# A helical minibinder against a Bifidobacterium DUF4176 protein

The starting design is a 91-residue minibinder that lays two helices against a DUF4176 domain-containing protein from an unclassified Bifidobacterium. All structures and outcomes here come from a structural model, so they are plausible predictions that no experiment has checked.

Target sequence: MFRTDEWLPIGSVVHVEDTNRLLMIAGAMQRDEATGKLWDYMGYPYPEGSTDPLKGVLFNKSGVDGVYSIGYLPAEGLNYLQMLKENEPEYLKAKEQAGSGADSVPADDGDEPAGDGGEA

Starting binder sequence: HDEDEDEDEEEDEILEKILDELLDILIEYAAAIRKYPELTEDFNELQQKAQTLFNAFNYGRIPDPEETKKMLKDIAKLAAKLRKKIAEKEQ

Predicted complex (target, then binder):
Amino acid sequence: MFRTDEWLPIGSVVHVEDTNRLLMIAGAMQRDEATGKLWDYMGYPYPEGSTDPLKGVLFNKSGVDGVYSIGYLPAEGLNYLQMLKENEPEYLKAKEQAGSGADSVPADDGDEPAGDGGEA
Amino acid sequence: HDEDEDEDEEEDEILEKILDELLDILIEYAAAIRKYPELTEDFNELQQKAQTLFNAFNYGRIPDPEETKKMLKDIAKLAAKLRKKIAEKEQ
């Protein structure tokens, strides 16, 4: 299974550990508005995509355990990925400051318990 | 002792490492094109060769070993040519 520490292009299809659906990457360096935490990626369940925009799944590079399809990589797309790479040090600082908890949000499939029931 | 099964997994891991390195190289060199737009044609030639290998991966159609070696050799030549031109610009 293909794995990478590089930023993947929009449209890549990946699997994320502890999830039961493939995800299509739709955004990078995303903020969860509810918690203020930053996540490396947002993706939608594949193949349906964004049928409900509010059901995007937030995850980090470290959670990607397989790449099934690499998205389109023309020069414009590669320039965007390079921009992400240039901004990564500042992004990582902001990410550390915004949160110190878990690095993944469970897949939106109905068997994602809140773990501790959200009462912690 | 079952080398055939282990060898298939190792070949897949080797290809995946090559694709990862290729992605890294393309991203790095895209930065150079913003700085030196006159190198865009050389970059596009490299990118087109690399895209063929990514497409093969995406469709599960891994080229045979000899074709893969040839593709990697062509990519290495184009990357080396581009690296040399970038270094000349930065002198």
């Amino acid at each position: 299974m293909f794995r990478t520490d590089e930023w993947l292009p929009i449209g890549s299809v990946v699997h994320v550990e502890d999830t039961n659906r493939l995800l299509m990457i739709a955004g990078a360096m995303q903020r969860d508005e509810a918690t203020g935490k930053l996540w490396d990626y947002m993706g939608y369940p594949y193949p349906e995509g964004s049928t409900d925009p509010l059901k995007g799944v937030l995850f980090n590079k470290s959670g990607v355990d397989g790449v099934y399809s690499i998205g389109y990589l023309p020069a414009e797309g590669l320039n965007y990925l390079q921009m992400l790479k240039e901004n990564e040090p500042e992004y990582l600082k902001a990410k550390e400051q915004a949160g110190s908890g878990a690095d993944s949000v469970p897949a939106d499939d109905g068997d994602e318990p809140a773990g501790d029931g959200g009462e912690a | 002792h079952d080398e055939d099964e282990d060898e298939d997994e190792e070949e897949d891991e080797i290809l995946e490492k090559i694709l990862d390195e290729l992605l890294d190289i393309l991203i790095e060199y895209a930065a150079a094109i913003r700085k030196y737009p006159e190198l865009t044609e050389d970059f596009n030639e490299l990118q087109q060769k690399a895209q063929t290998l990514f497409n093969a991966f995406n469709y599960g159609r891994i080229p045979d070993p000899e074709e893969t070696k040839k593709m990697l050799k062509d990519i290495a030549k184009l990357a080396a040519k581009l690296r040399k031109k970038i270094a000349e610009k930065e002198q």

Binder helix 1 runs from the target's N-terminus, around F2, to the target helix carrying L78 and Q82. Binder helix 2 follows the target's loop from I70 to L73 and reaches the adjoining strand at S69. Each mutant is built on the best design so far and compared with it.

## The target's strand, N-terminus and helix

The first mutant changes L to Y at position 26 and N to H at position 58. Binder L26 rests on target L78, while N58 lies against target S69 and hydrogen-bonds to the I70 backbone. The pair is predicted to be deleterious, and no reliable binding arrangement emerges. Both replacements add a ring, so crowding at either site is possible.

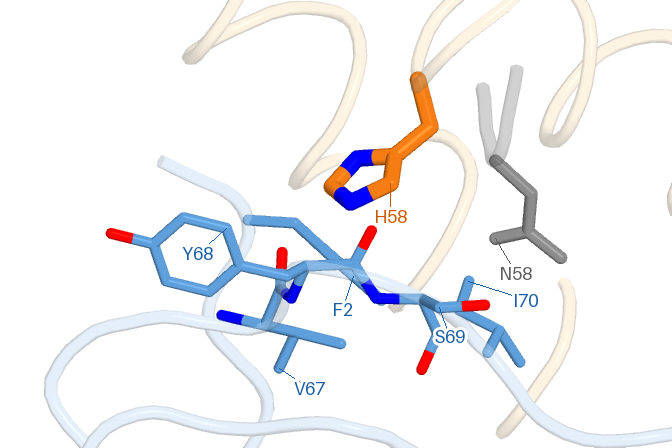
N to H at position 58 near target V67 to I70, with the old side chain gray, the new one orange and target residues blue. These views use one predicted model apiece and draw its polar contacts as dashes; a bond that most other predictions lack is treated as absent in the text.

Next comes N to S at position 58 alone, replacing that same contact with target S69 and I70. This mutant is predicted to bind more tightly and becomes the best design so far. Serine only grazes target V67 and I70, but binder I27 now reaches target L78, A30 reaches A75, and D20 trades target F2 and T4 for a salt bridge with R3. The shorter side chain probably lets the binder settle differently.

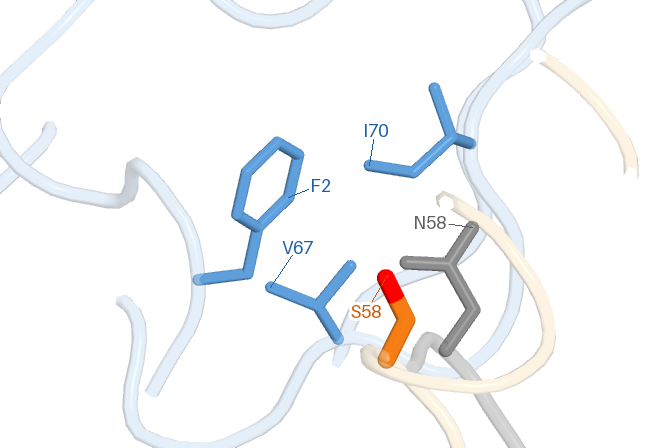
N to S at position 58, with target F2, V67 and I70.

D to V at position 20 is then paired with Q to L at position 51. Binder D20 holds the R3 salt bridge, and Q51 hydrogen-bonds to the backbone of target I70, G71 and L73 while leaning on Y72. The combination is predicted to be severely damaging, with no dependable pose. Neither hydrocarbon side chain can make those polar bonds, and either loss could be responsible.

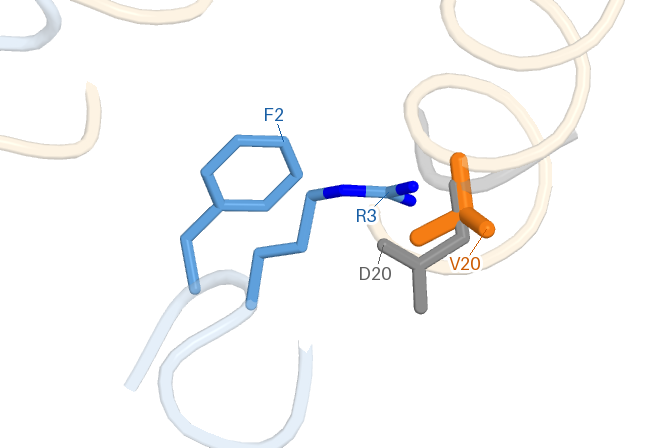
D to V at position 20, with target F2 and R3.

Another mutant makes L to R at position 26 and I to F at position 27. Both old residues touch target L78, and binder I27 also meets Q82. Binding is predicted to be much weaker, and the model cannot place the binder with confidence. A long, charged arginine may sit poorly beside a leucine, although the two changes cannot be separated here.

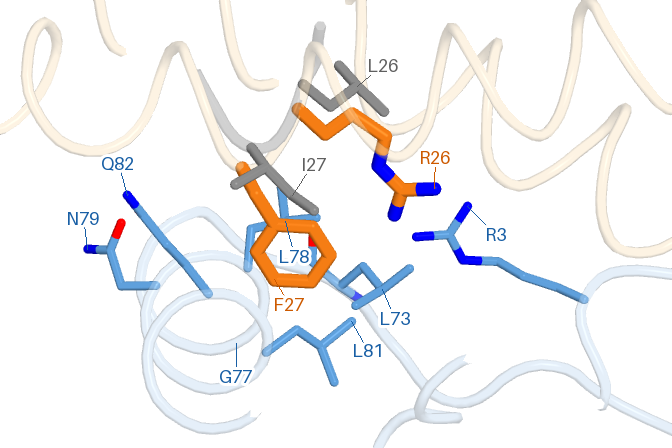
L to R at position 26 and I to F at position 27, with target residues including L78, L81 and Q82.

D to M at position 20, by itself, replaces the partner of target R3. This is predicted to be deleterious. Methionine finds target F2 and binder L23 gains target L73, but binder L19 leaves F2, I27 leaves L78, and Q51 loses its bond to I70. The new hydrophobic contacts apparently do not repay the salt bridge and the loosening elsewhere.

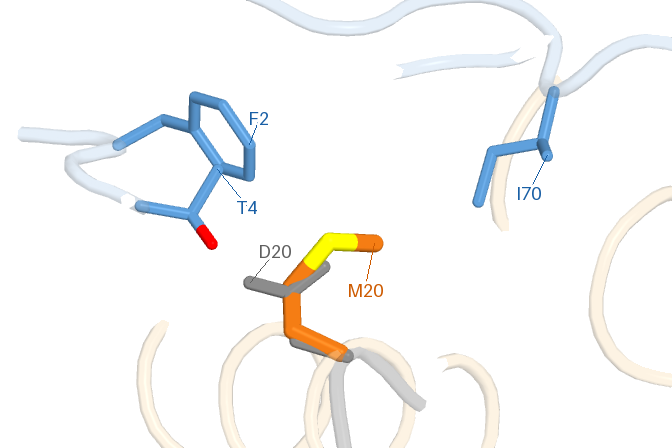
D to M at position 20, with target F2, T4 and I70.

D to F at position 20 comes with R to L at position 34, replacing the residues that meet target R3 and N79, respectively. The mutant is predicted to bind far more weakly and has no settled pose. Both sites exchange a charge for a hydrophobic group beside a polar partner, which may explain it.

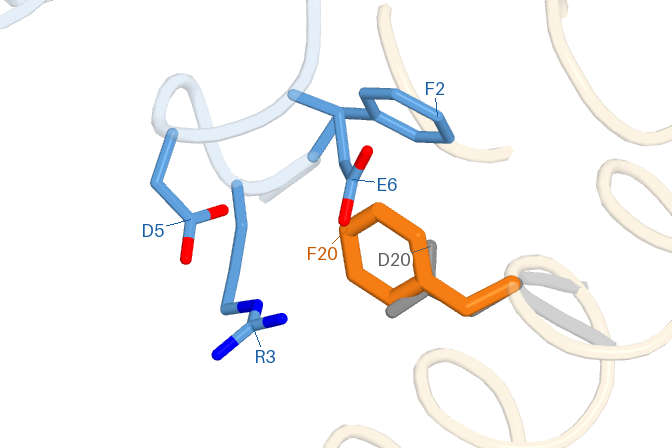
D to F at position 20, with target F2, R3, D5 and E6.

L to F at position 26 alters only the leucine lying against target L78. It is predicted to be strongly deleterious, leaving no convincing complex. Since phenylalanine is also hydrophobic, size or shape is the likely problem, and the same could apply to the earlier tyrosine and arginine.

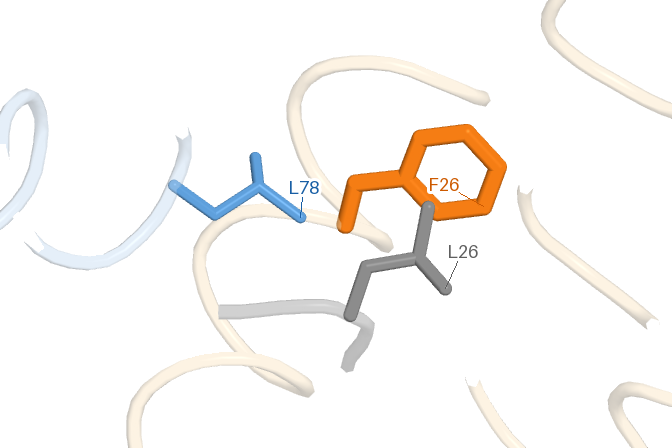
L to F at position 26, with target L78.

I to F at position 27 returns, now with S to V at position 58. Binder I27 sits on target L78 and Q82, and S58 brushes target V67 and I70. Together they are predicted to be advantageous, and both are carried forward. F27 extends to target L81, and V58 fits against V67, S69 and I70. Binder I33 and Q47 gain target A75 and Y72, while L26 eases off L78. Better filling at either site could account for the gain, and the result suggests that arginine was the trouble in the earlier F27 mutant.

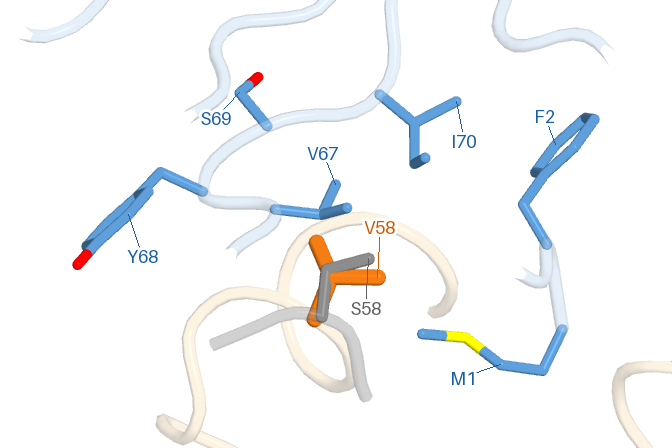
S to V at position 58, with target V67, Y68, S69 and I70.

## The target's loop and its flanks

The next changes are N to K at position 44 and N to R at position 55. Binder N44 has no consistent target partner, whereas N55 hydrogen-bonds to target S69 and the I70 backbone. The pair is predicted to be very damaging, and the binding arrangement becomes uncertain. Position 55 is the likelier cause, as arginine may be too long to reproduce those bonds.

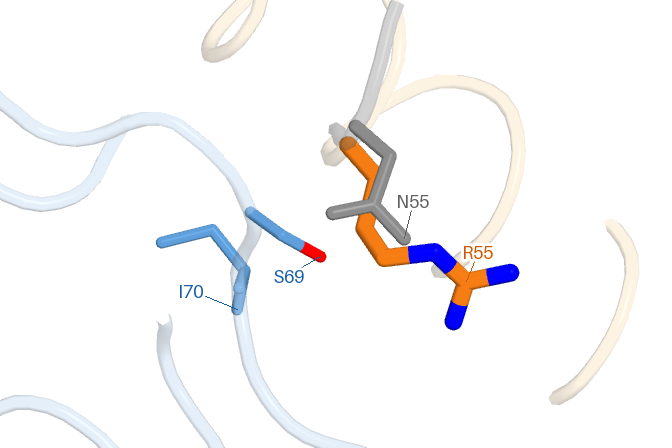
N to R at position 55, with target S69 and I70.

A to H at position 31 accompanies V to T at position 58. Binder A31 skims target N79, and V58 rests on target V67, S69 and I70. The effect is predicted to be neutral, so neither change is kept. Histidine still only skims N79, while threonine moves to target Y68 and hydrogen-bonds to its backbone. Binder L26 regains target L78, Y59 makes a backbone bond to V67, and I33 loses A75. These gains and losses seem to cancel.

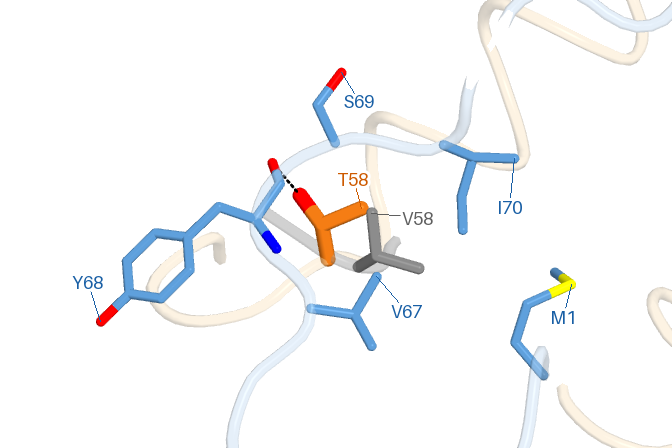
V to T at position 58, with target V67, Y68, S69 and I70.

L to W at position 26 is combined with R to H at position 34. Binder L26 is now only lightly in contact with target L78, and R34 lies on target N79. Much weaker binding is predicted, without a trustworthy pose. Tryptophan fits the pattern of oversized residues at 26, though histidine may contribute.

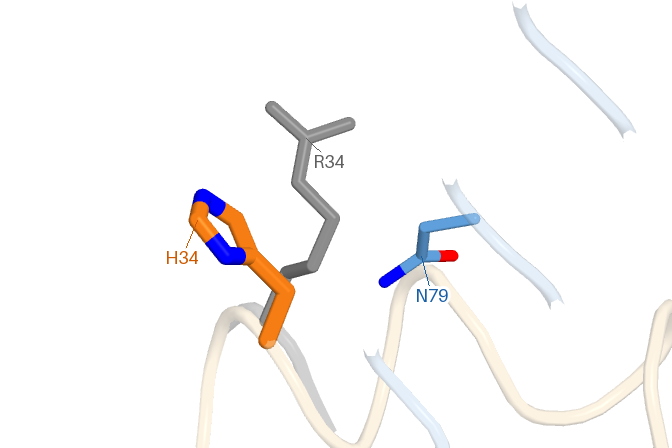
R to H at position 34, with target N79.

Then come D to H at position 20 and F to E at position 43. In this design binder D20 touches target M1 and bonds to its backbone, while F43 covers target P74, A75 and L78. The changes are predicted to be highly deleterious, and no clear pose survives. Burying a carboxylate on that nonpolar patch would be costly, and losing the aspartate may add to the cost.

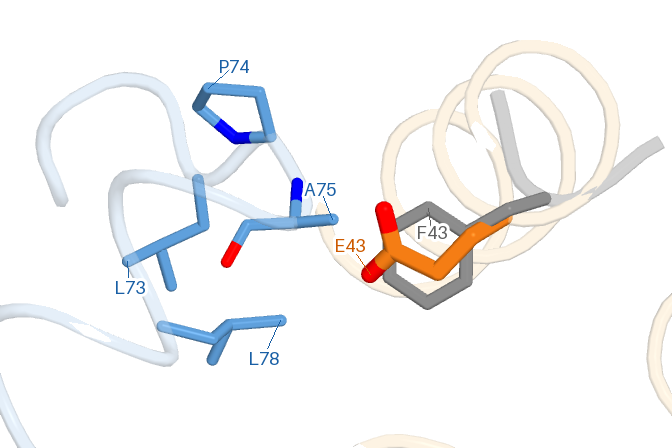
F to E at position 43, with target L73, P74, A75 and L78.

F to S at position 27 and N to W at position 55 replace the ring on target L78, L81 and Q82 and the amide bonded to target S69 and I70. This mutant is predicted to bind far more weakly, with no reliable placement. Serine probably leaves a gap at one site, and tryptophan may crowd the other.

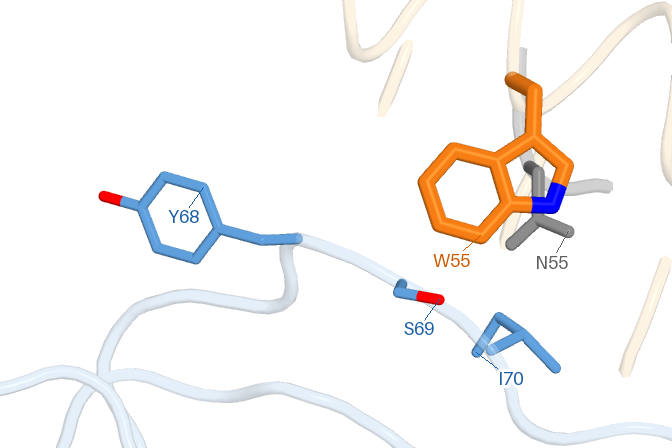
N to W at position 55, with target Y68, S69 and I70.

A to L at position 31, at the fringe of target N79, is tried with N to S at position 55, the partner of target S69 and I70. The result is predicted to be deleterious. Leucine merely brushes target N79 and Q82, and serine grazes I70 without either hydrogen bond. Nearby contacts reshuffle, but the missing bonds are the simplest explanation.

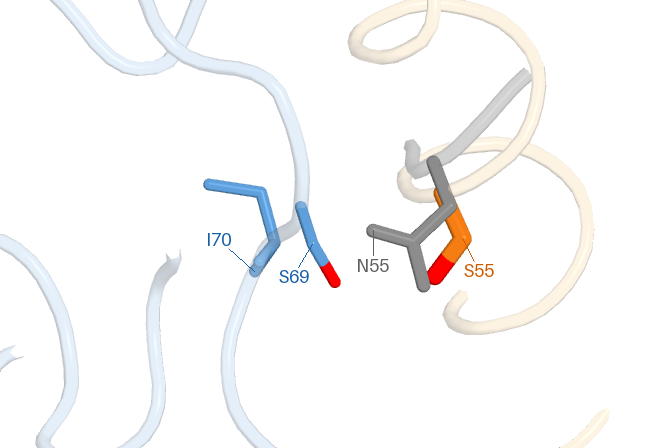
N to S at position 55, with target S69 and I70.

## The target's N-terminus and exposed backbone

E to D at position 16 shortens an acid that lies against target M1. It is predicted to be tolerated, with no real gain, and is not kept. Aspartate retains M1 and adds a hydrogen bond to its backbone and a salt bridge to target R3. The contacts do not explain the lack of benefit, though chain ends are often too mobile to reward extra bonds.

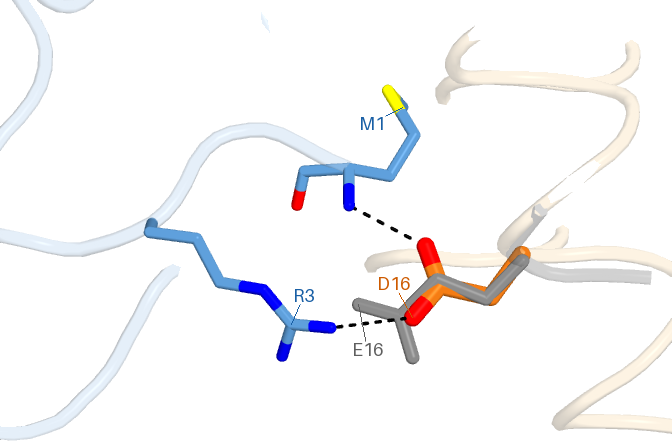
E to D at position 16, with target M1 and R3.

L to E at position 23 joins Q to A at position 51. Binder L23 sits on target F2, and Q51 bonds to the backbone of target I70, G71 and L73. The pair is predicted to be severely damaging, and the model finds no secure pose. Glutamate puts a charge beside an aromatic ring and near target E6, while alanine cannot make the loop bonds. Either might be enough.

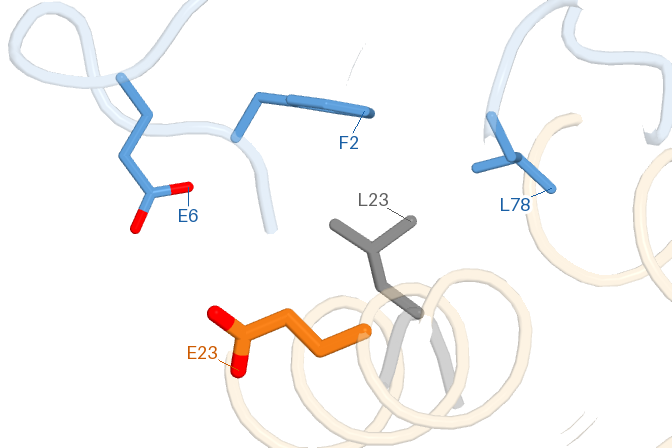
L to E at position 23, with target F2, E6 and L78.

Q to I at position 51 and N to T at position 55 replace both amides that bond to the target stretch from S69 to L73. Binding is predicted to be weaker. Isoleucine only grazes target L73, threonine only grazes I70, and the binder shifts. Its D12, L15 and E16 make new contacts at target F2 and T4, while I33, R34 and F43 lose contacts with the target helix. The amides probably help hold the binder in register.

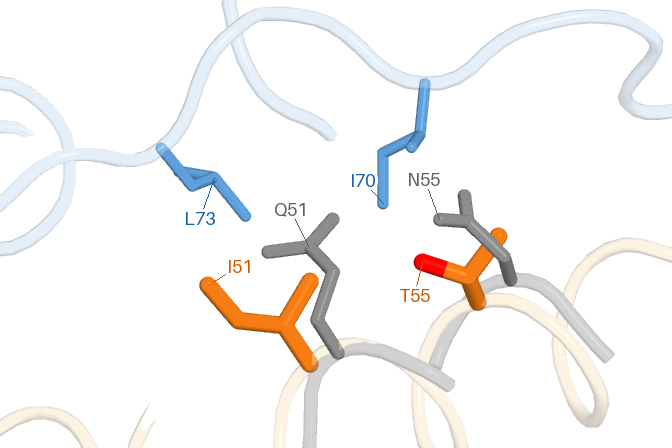
Q to I at position 51 and N to T at position 55, with target I70 and L73.

R to K at position 34 is paired with Y to Q at position 59. Binder R34 lies on target N79, and Y59 on target Y68. These changes are predicted to be strongly beneficial, and both are kept. Lysine preserves the N79 contact, while glutamine exchanges ring packing for a hydrogen bond to the Y68 backbone. That bond is an attractive explanation, but neither change is tested alone.

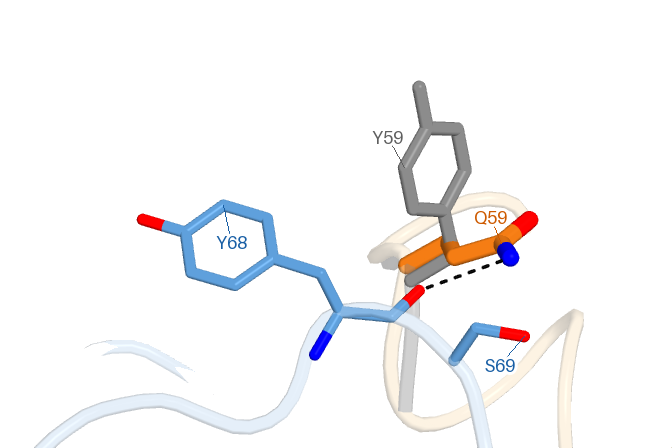
Y to Q at position 59, with target Y68 and S69.

## What the target wants

That mutant is the best design overall, with a confidently modelled interface, and it is predicted to bind far more tightly than the start. It carries I to F at position 27, R to K at position 34, N to V at position 58 and Y to Q at position 59.

Final binder sequence: HDEDEDEDEEEDEILEKILDELLDILFEYAAAIKKYPELTEDFNELQQKAQTLFNAFVQGRIPDPEETKKMLKDIAKLAAKLRKKIAEKEQ

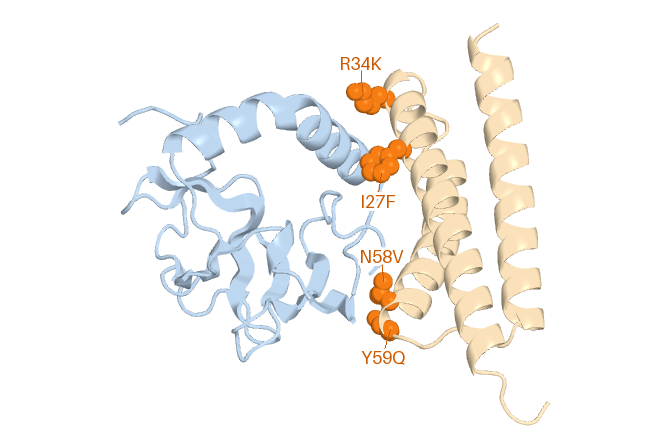
The final complex, with the target pale blue, the binder pale orange and side chains that differ from the start as orange spheres.

The predictions favor a row of binder amides facing the target's exposed backbone: Q47 and Q51 along the loop, N55 at S69 and I70, and Q59 at Y68. Every mutant replacing Q51 or N55 fares worse, although each includes a second change. Position 58 suits a compact side chain such as valine or threonine.

They also favor hydrophobic cover, with binder F27, A30, I33 and F43 on the target helix, L23 on target F2 and F54 on target L73. Lysine serves at position 34 beside target N79, and positions 16 and 31 appear to offer little gain. Aspartate is preferred at 20 over every replacement tried, even though it has no steady contact in the final model. The main things to avoid are anything larger than leucine at 26, acids on the hydrophobic patches, and side chains at 51 or 55 that cannot hydrogen-bond to the target's loop.